# Mutating a minibinder against a thioredoxin-like fold protein

The starting design was an 81-residue minibinder that laid a long loop and its second helix against a thioredoxin-like fold domain-containing protein from a Chloroflexota bacterium.

Target sequence: MDMFGDFQCPACGEFARTIEPMFMQRYVDTGKVAFVWHDYTWIGDESVTAAQAARCAGRQGQFWAYHDYLYGHQRGENAGQFSRANLEAFAGVLGLDTTAFNLCMELEPDVSAIRESLNRGLARGVEVTPSFLINGDLKIGAPPINRLAALVDAYLARSPAP

Starting design: MSLSKEEKREKLEVLFEELEELIEELQRITSEPDFVETPADEIPYPGSGGTGSNPMESDPALRTKEEIFQKLVEIKKVLQA

Backbone model:
């Protein structure tokens, strides 16, 4: 399953806090479904800055811990919550190497990859976040866990086991 | 934590030499006529059975870029020591 998300998107935050943990446990940790994150930085400049920060954490093996932390600490959109200063403070709270993290934030080595991801989402018909590709089918918005589970179970019933 | 001025100079000389070697290695890799940069725009969840191999570990150019970055981190730490 492919997810297109923006760290400032409230609906993505709802998904990450309520649905995603159970989905990971049921389908991903069991090896039934692959899960791939795609940046879709459409809300504003702090979306790009936050996406870079998560990738800086990823260089230290902590992308998903940082991803979850951002969704746990959303506060408005383009309002300074995901400023560089705050994103660097979050890295400190998570116990990351802050010298490496802050240098990564200064160099911004992933901006091209973040833009490429947005452009690929646009080309695939993504218009809002969250959006998902499930067996090549674009699904807009986060369905309730029971509906998401039914869609995924129907796909698994039609496809070979991994 | 505190380094003398001479200790910093000695460490930086070694680190800059190592950085130069890494930059030369990257130039050799990226100068090949058949060089194609591996895309790094997707982020797979760990332990998933997906198609996403980790391009950072398998692409020599991406590995060398990461080594350059880590060398810059080492240099910054010496400057701050």
């Amino acid at each position: 399953m492919d997810m297109f998300g923006d760290f400032q998107c409230p609906a993505c935050g709802e998904f990450a806090r309520t649905i995603e943990p159970m989905f990971m446990q049921r389908y991903v940790d069991t090896g039934k479904v692959a899960f791939v994150w795609h940046d879709y930085t459409w809300i504003g400049d702090e979306s790009v800055t936050a996406a870079q920060a998560a990738r800086c954490a990823g260089r230290q093996g902590q992308f998903w811990a940082y991803h979850d932390y951002l969704y746990g600490h959303q506060r408005g959109e383009n309002a300074g919550q995901f400023s560089r200063a705050n994103l660097e403070a979050f890295a400190g709270v998570l116990g990351l190497d802050t010298t490496a993290f802050n240098l990564c934030m200064e160099l911004e080595p992933d901006v091209s990859a973040i833009r490429e991801s947005l452009n690929r989402g646009l080309a695939r018909g993504v218009e809002v976040t969250p959006s998902f590709l499930i067996n090549g089918d674009l699904k807009i918005g986060a369905p309730p866990i029971n509906r998401l589970a039914a869609l995924v179970d129907a796909y698994l019933a039609r496809s070979p086991a991994p | 934590m505190s380094l003398s001025k001479e200790e910093k100079r000695e460490k930086l000389e070694v680190l800059f030499e190592e950085l130069e070697e890494l930059i030369e290695e990257l130039q050799r890799i990226t100068s090949e006529p058949d060089f194609v940069e591996t895309p790094a725009d997707e982020i797979p969840y760990p332990g998933s059975g997906g198609t996403g191999s980790n391009p950072m570990e398998s692409d020599p150019a991406l590995r060398t870029k990461e080594e350059i970055f880590q060398k810059l981190v080492e240099i910054k730490k010496v400057l701050q020591a």

All structures and outcomes here were computed, with every statement about binding resting on prediction rather than measurement.

The binder's loop ran along a target strand, with Ile43 and Tyr45 making backbone hydrogen bonds to the target's Trp37 and Phe35. Its second helix rested Phe69 on the target's Ala100, Leu103 and Cys104, with salt bridges on either side. Each variant below was built on the best design so far, the working design, and compared with it. All mutations were in the binder.

## Ala40Leu/Val73Leu

Ala40, in the loop, hydrogen-bonded through its backbone to the target's Arg55, while Val73, in the second helix, sat on the target's Ala100. The pair was a predicted setback and was dropped. No reliable binding pose emerged. A larger side chain may have crowded either site, but neither was tested alone.

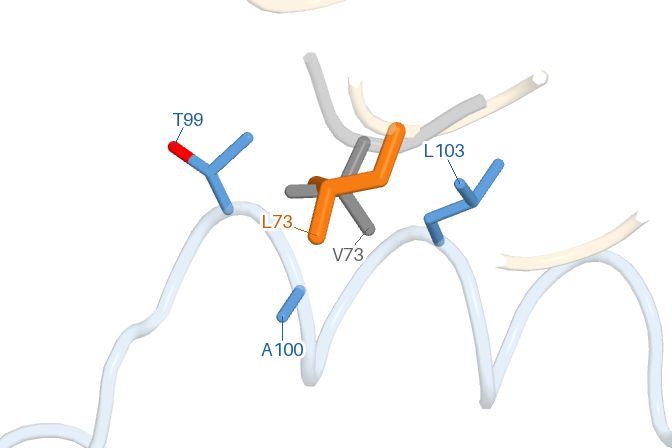
Val73Leu beside the target's Thr99, Ala100 and Leu103, with the old side chain gray, the new one orange and target residues blue. In every panel, a dashed line is a polar contact in that particular model; some don't hold up in repeat predictions, and the text doesn't count them.

## Asp41Ile/Gly49Pro

Asp41 formed a salt bridge with the target's Arg120, touched Ala113 and Ser117, and bonded to Arg55 through its backbone. Gly49, further along the loop, had no lasting contact. This variant was predicted to come out ahead and became the working design.

Ile41 gave up the salt bridge but kept the backbone bond and lay against the target's Ala113, Glu116, Ser117 and Arg120. Pro49 reached the target's Gly31, Val33 and Ala34. Added packing or a stiffer loop could explain the gain, though the credit could not be divided.

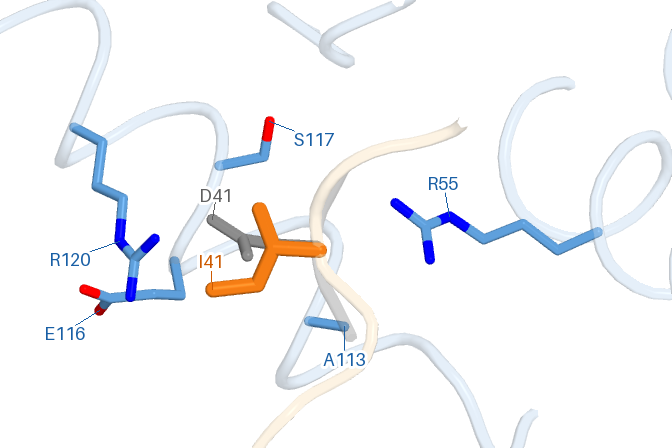
Asp41Ile with the target's Arg55, Ala113, Glu116, Ser117 and Arg120.

## Phe69Asp

Phe69 now nestled among the target's Arg59, Leu103, Cys104 and Leu107. The predicted effect of aspartate here was much weaker binding, so phenylalanine stayed. The variant could not be placed on the target with confidence. Presumably a short, charged side chain left this greasy patch unfilled and was costly to bury.

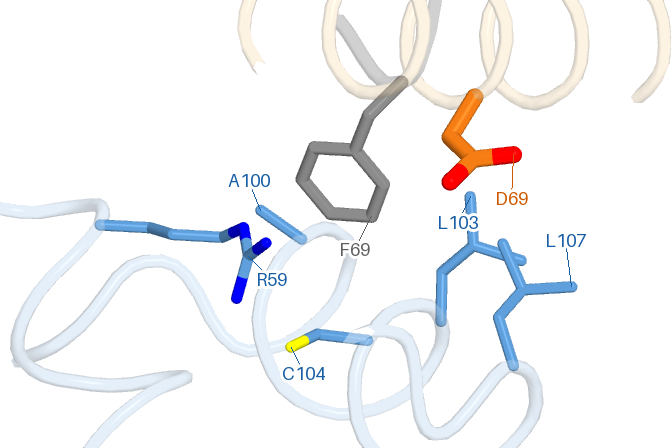
Phe69Asp laid onto the earlier design's pose, with the target's Arg59, Leu103, Cys104 and Leu107.

## Pro39Phe

Pro39, in the loop, had no consistent hold on the target. The mutation was a predicted improvement and was carried forward. Phe39 settled against the target's Ser112, Ala113 and Glu116, probably helping by covering helix surface that proline had left unused. Elsewhere, the binder's Gln80 gained a hydrogen bond to the target's Thr99, and its Glu42 moved near the like-charged target Asp2.

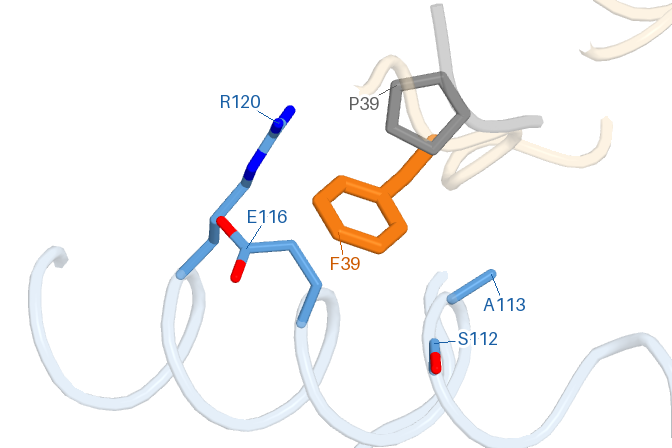
Pro39Phe with the target's Ser112, Ala113, Glu116 and Arg120.

## Glu42Tyr/Pro49Gln

Glu42 lay across the target's Val36 and His38, close to Asp2, and Pro49 covered the target's Gly31, Val33 and Ala34. The variant was expected to fall behind the working design and was set aside. Tyr42 kept the strand contacts without the charge repulsion, while Gln49 lost steady contact. Losing the proline's packing was a plausible cost, but the tyrosine could also have contributed.

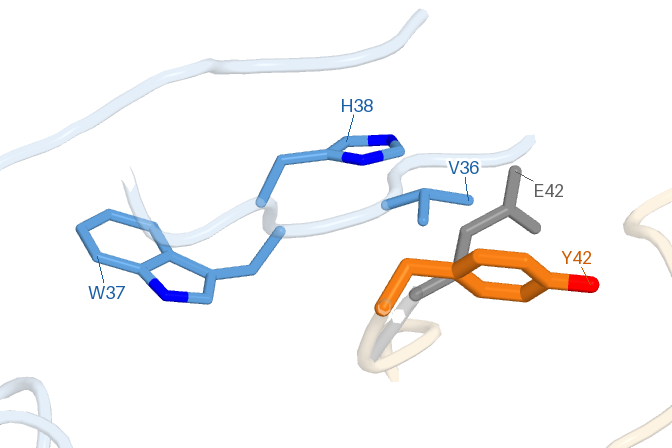
Glu42Tyr with the target's Val36, Trp37 and His38.

## Ile41Pro

Ile41 rested on the target's Ala113, Glu116 and Ser117, with its backbone bonded to Arg55. Proline was predicted to weaken binding and was not kept. It preserved the hydrogen bond but touched Ser117 and Arg120, leaving Ala113 and Glu116. Its compact ring probably covered this helix less well than isoleucine did.

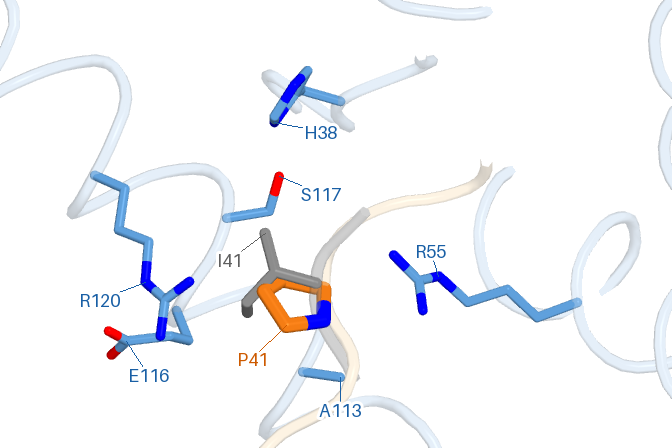
Ile41Pro with the target's Arg55, Ala113, Glu116, Ser117 and Arg120.

## Gly47Gln/Lys77Tyr

Gly47, in the loop, only grazed the target's Val28. Lys77, in the second helix, formed a salt bridge with the target's Asp97 and leaned on Thr99. The prediction was a large setback, and both mutations were discarded.

Gln47 merely brushed Val28 and Asp29, while Tyr77 stayed on Thr99 and replaced the salt bridge with a hydrogen bond. The lost charge pair may have mattered, as may glycine's freedom to adopt backbone angles that strain other residues.

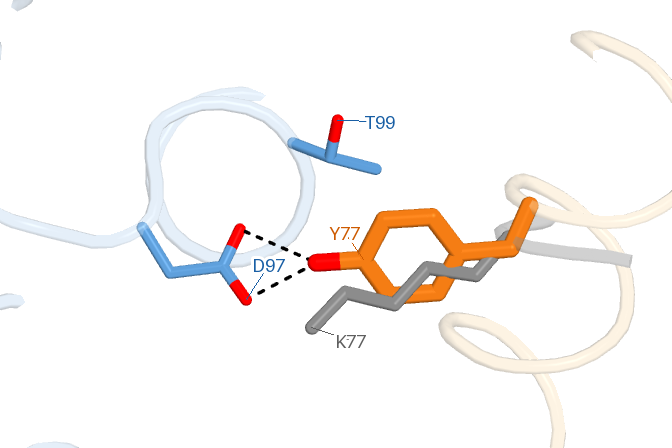
Lys77Tyr with the target's Asp97 and Thr99.

## Ile43Tyr/Leu72Tyr

Besides pairing with the target's Trp37 backbone, Ile43 sat among Trp37, Arg55, Phe63 and Trp64. Leu72, in the second helix, skimmed the target's Leu103 and Leu107. This variant was predicted to trail the working design and went no further.

Tyr43 gained a hydrogen bond to Arg55 but lost touch with Trp64, and Tyr72 only skimmed Leu103. The binder's Ile41 lost its own bond to Arg55, although its Lys76 gained a salt bridge to the target's Glu106. Neither tyrosine could be blamed individually.

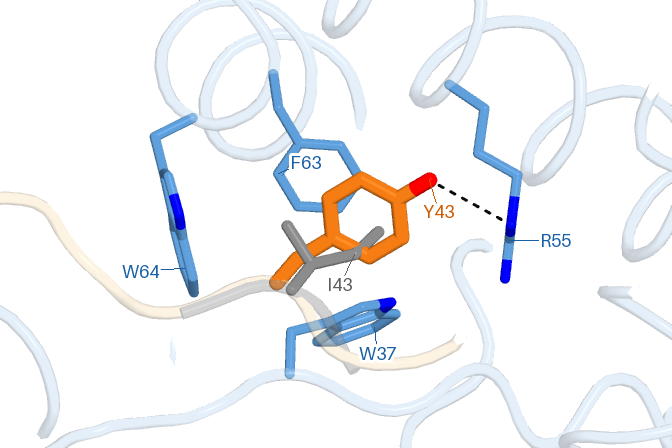
Ile43Tyr with the target's Trp37, Arg55, Phe63 and Trp64.

## Lys77Glu

Lys77 still paired with the target's Asp97 and touched Thr99. Reversing its charge was expected to weaken binding, so lysine remained. Glu77 left Thr99 and put a negative charge beside Asp97. Together with the earlier tyrosine variant, this suggested that the site preferred a positive partner.

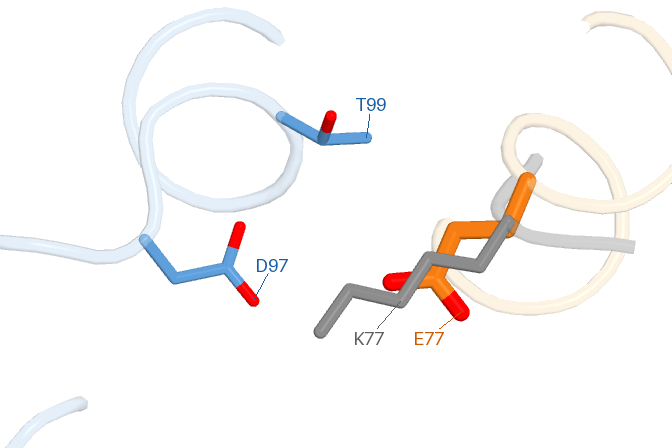
Lys77Glu with the target's Asp97 and Thr99.

## Thr38Val/Ala40Asn

Thr38, in the loop, made no persistent contact, and Ala40 held the target's Arg55 through its backbone. The pair was a computed improvement and joined the working design. Val38 remained clear of the target and Asn40 made the same backbone bond, so the contacts did not explain the gain. A change in the loop's preferred shape was one possibility.

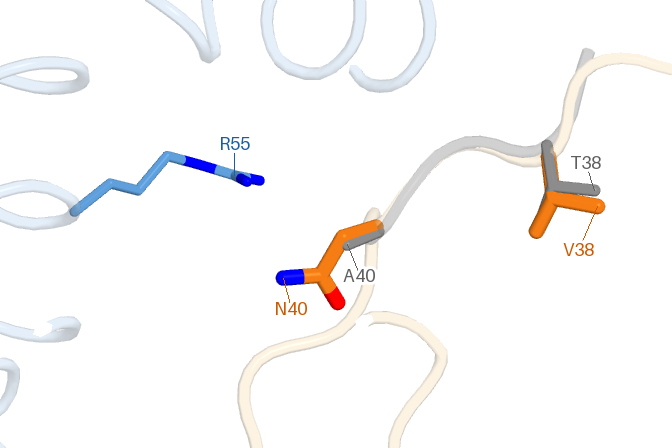
Thr38Val/Ala40Asn with the target's Arg55.

## Glu42Tyr

Glu42, still on the target's Val36 and His38 and near Asp2, was now mutated alone. The variant was predicted to finish behind the working design, and glutamate was retained. Tyr42 again kept both strand contacts and removed the repulsion, leaving no visible reason for the loss. This did suggest that Pro49Gln need not have caused the whole earlier setback.

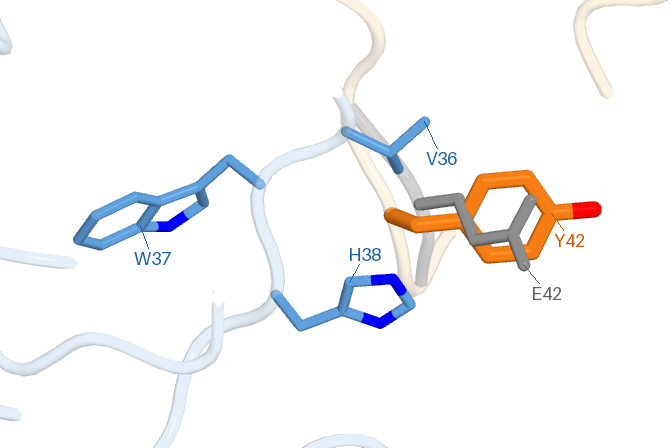
Glu42Tyr with the target's Val36, Trp37 and His38.

## Phe39Asn/Phe69Tyr

Phe39 covered the target's Ser112, Ala113 and Glu116, and Phe69 occupied the patch formed by Arg59, Leu103, Cys104 and Leu107. The predicted result was weaker binding, and both phenylalanines stayed.

Asn39 still touched Ser112 and Ala113 and hydrogen-bonded to Glu116. Tyr69 bonded to the target's Ala100 backbone but lost Leu107. Polar groups must shed water to form such bonds, which perhaps made them a poor trade for nonpolar packing at one or both sites.

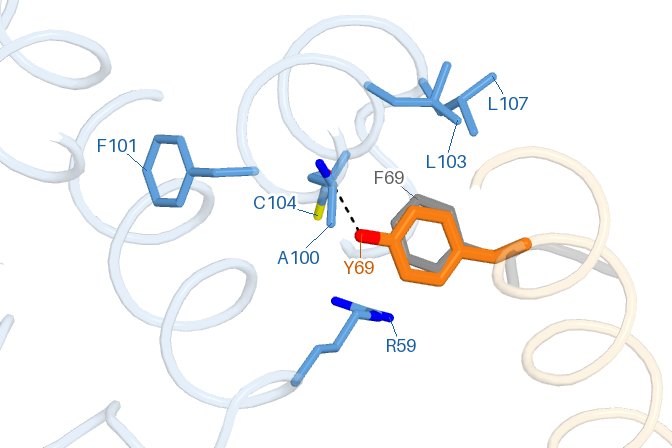
Phe69Tyr with the target's Arg59, Ala100, Leu103, Cys104 and Leu107.

## Tyr45Phe

Tyr45 paired with the target's Phe35 backbone and tucked its ring among Met24, Val28, Phe35 and Trp64. Removing its hydroxyl was a large predicted setback, so tyrosine was kept. Phe45 made all the same contacts, and the binder's Lys76 even gained a salt bridge to the target's Glu106. The hydroxyl appeared to matter, but the contacts did not reveal why.

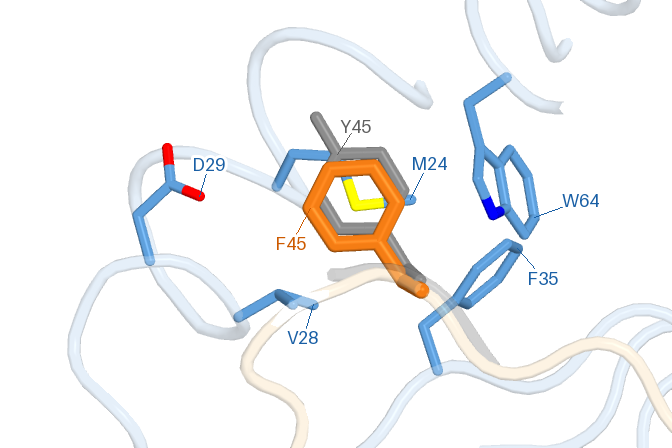
Tyr45Phe with the target's Met24, Val28, Asp29, Phe35 and Trp64.

## Pro44Met/Tyr45Phe

Pro44 made a backbone hydrogen bond to the target's Trp64, next to Tyr45 in its hydrophobic pocket. The pair was expected to land far behind the working design and was dropped.

Met44 kept that bond and added contact with the target's Val36, while Phe45 held the pocket. The binder's Asn40 and Ile41 both let go of Arg55, with Asn40 turning to the target's Arg120. Tyr45Phe alone had been costly enough that methionine's role stayed unclear.

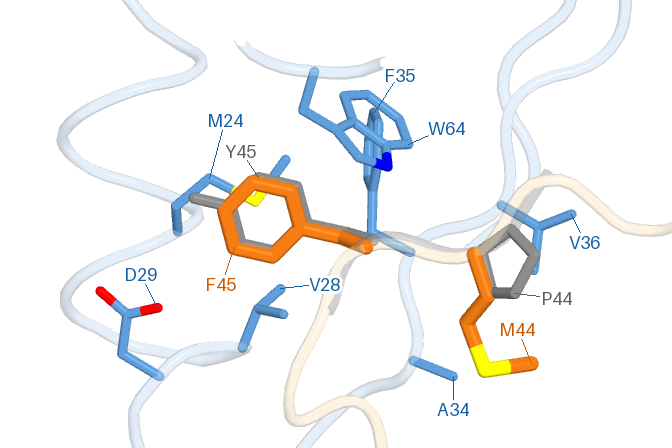
Pro44Met/Tyr45Phe with the target's Met24, Val28, Phe35, Val36 and Trp64.

## Glu42Asp/Tyr45Ile

Glu42 lay on the target's Val36 and His38, and Tyr45 sat against Met24, Val28, Phe35 and Trp64. Binding was predicted to become much weaker, and neither mutation was kept.

Asp42 gained a hydrogen bond to His38, and Ile45 touched the same residues as tyrosine. However, the binder's Ile41 left the target's Ala113, Pro46 left Trp64, and Ser48 lost a hydrogen bond to the Phe35 backbone. Losing the tyrosine was the likelier cause, given the phenylalanine result, though aspartate was never tested alone.

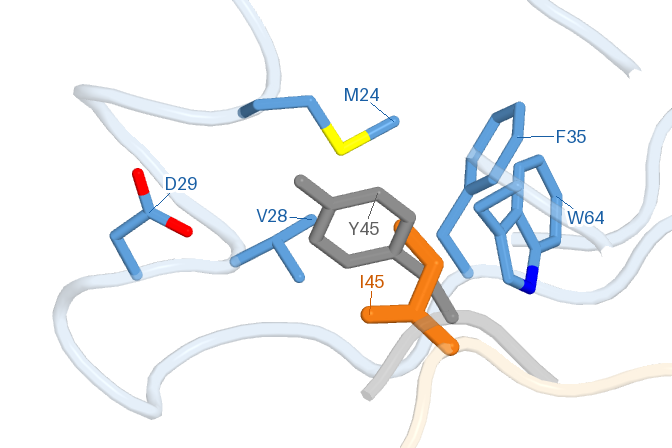
Tyr45Ile with the target's Met24, Val28, Asp29, Phe35 and Trp64.

## Asn40Val/Ile43Tyr

Asn40 bonded through its backbone to the target's Arg55, and Ile43 sat among Trp37, Arg55, Phe63 and Trp64. The change was predicted to be about neutral, so the working design stood.

Val40 kept the backbone bond. Tyr43 again traded Trp64 contact for a hydrogen bond to Arg55, and the binder's Ile41 again lost its bond there. Small gains and losses may have cancelled. Tyrosine at 43 thus seemed tolerable in this pairing, without a clear advantage.

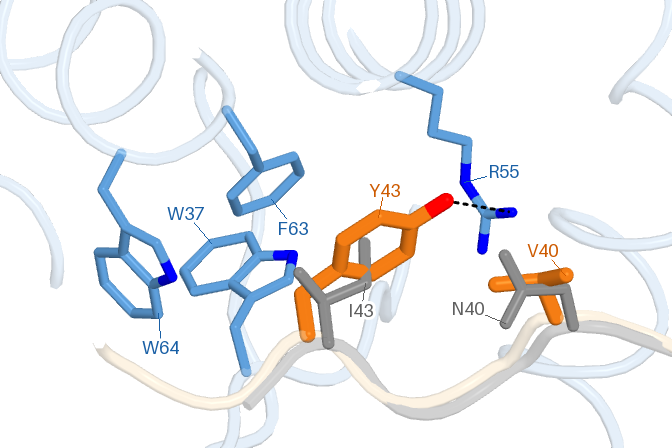
Asn40Val/Ile43Tyr with the target's Trp37, Arg55, Phe63 and Trp64.

## Phe69Trp/Lys76Ile

Phe69 filled its patch around the target's Leu103, Cys104 and Leu107, and Lys76, on the same binder helix, touched the target's Thr99. The variant was predicted to fall well behind and was discarded.

Trp69 extended to the target's Pro109 and Ile76 added Leu103, but the binder's Glu66 no longer packed against the target's Arg59. The larger ring may have shifted the helix, or losing lysine's intermittent pairing with Glu106 may have hurt.

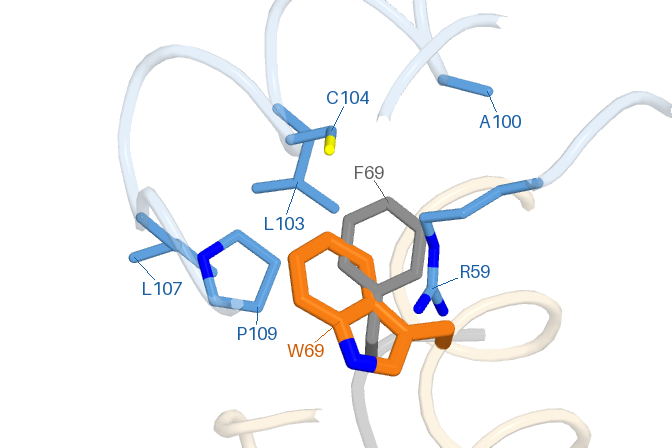
Phe69Trp with the target's Arg59, Leu103, Cys104, Leu107 and Pro109.

## The final design and what the target favors

The best design carried Thr38Val/Pro39Phe/Ala40Asn/Asp41Ile/Gly49Pro, all in the loop. It had a confidently modelled interface and was predicted to bind far better than the start.

Final design: MSLSKEEKREKLEVLFEELEELIEELQRITSEPDFVEVFNIEIPYPGSPGTGSNPMESDPALRTKEEIFQKLVEIKKVLQA

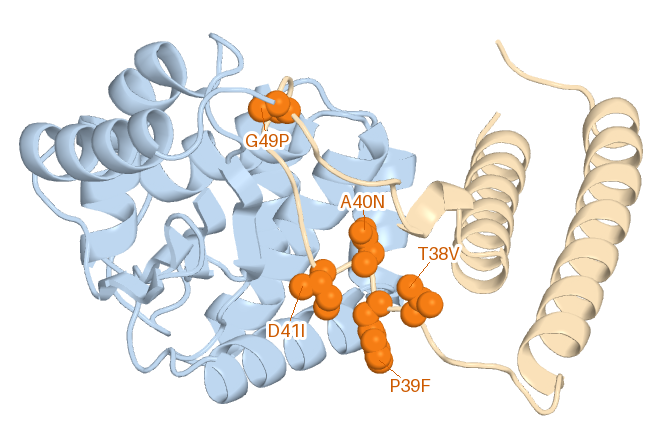
The whole final complex, with the target pale blue, the binder pale orange and side chains that differ from the start as orange spheres.

The predictions favored a loop anchored by backbone hydrogen bonds to the target's Phe35, Trp37, Arg55 and Trp64, with tyrosine specifically at binder position 45. They favored nonpolar cover for the target's helix around Ala113, supplied by Phe39 and Ile41. Glu42 was best left in place despite the nearby acid, and nothing tried beat Ile43. Val38, Asn40 and Pro49 were supported only as parts of pairs.

On the second helix, the predictions favored phenylalanine at 69 against the target's Leu103, Cys104 and Leu107, and a positive charge at 77 facing Asp97. They argued against an acid at either position, proline at 41, tyrosine at 42 and removing the Tyr45 hydroxyl. Extra bulk or hydrogen bonds did not reliably improve predicted binding, whereas placing a nonpolar ring on unused target surface did.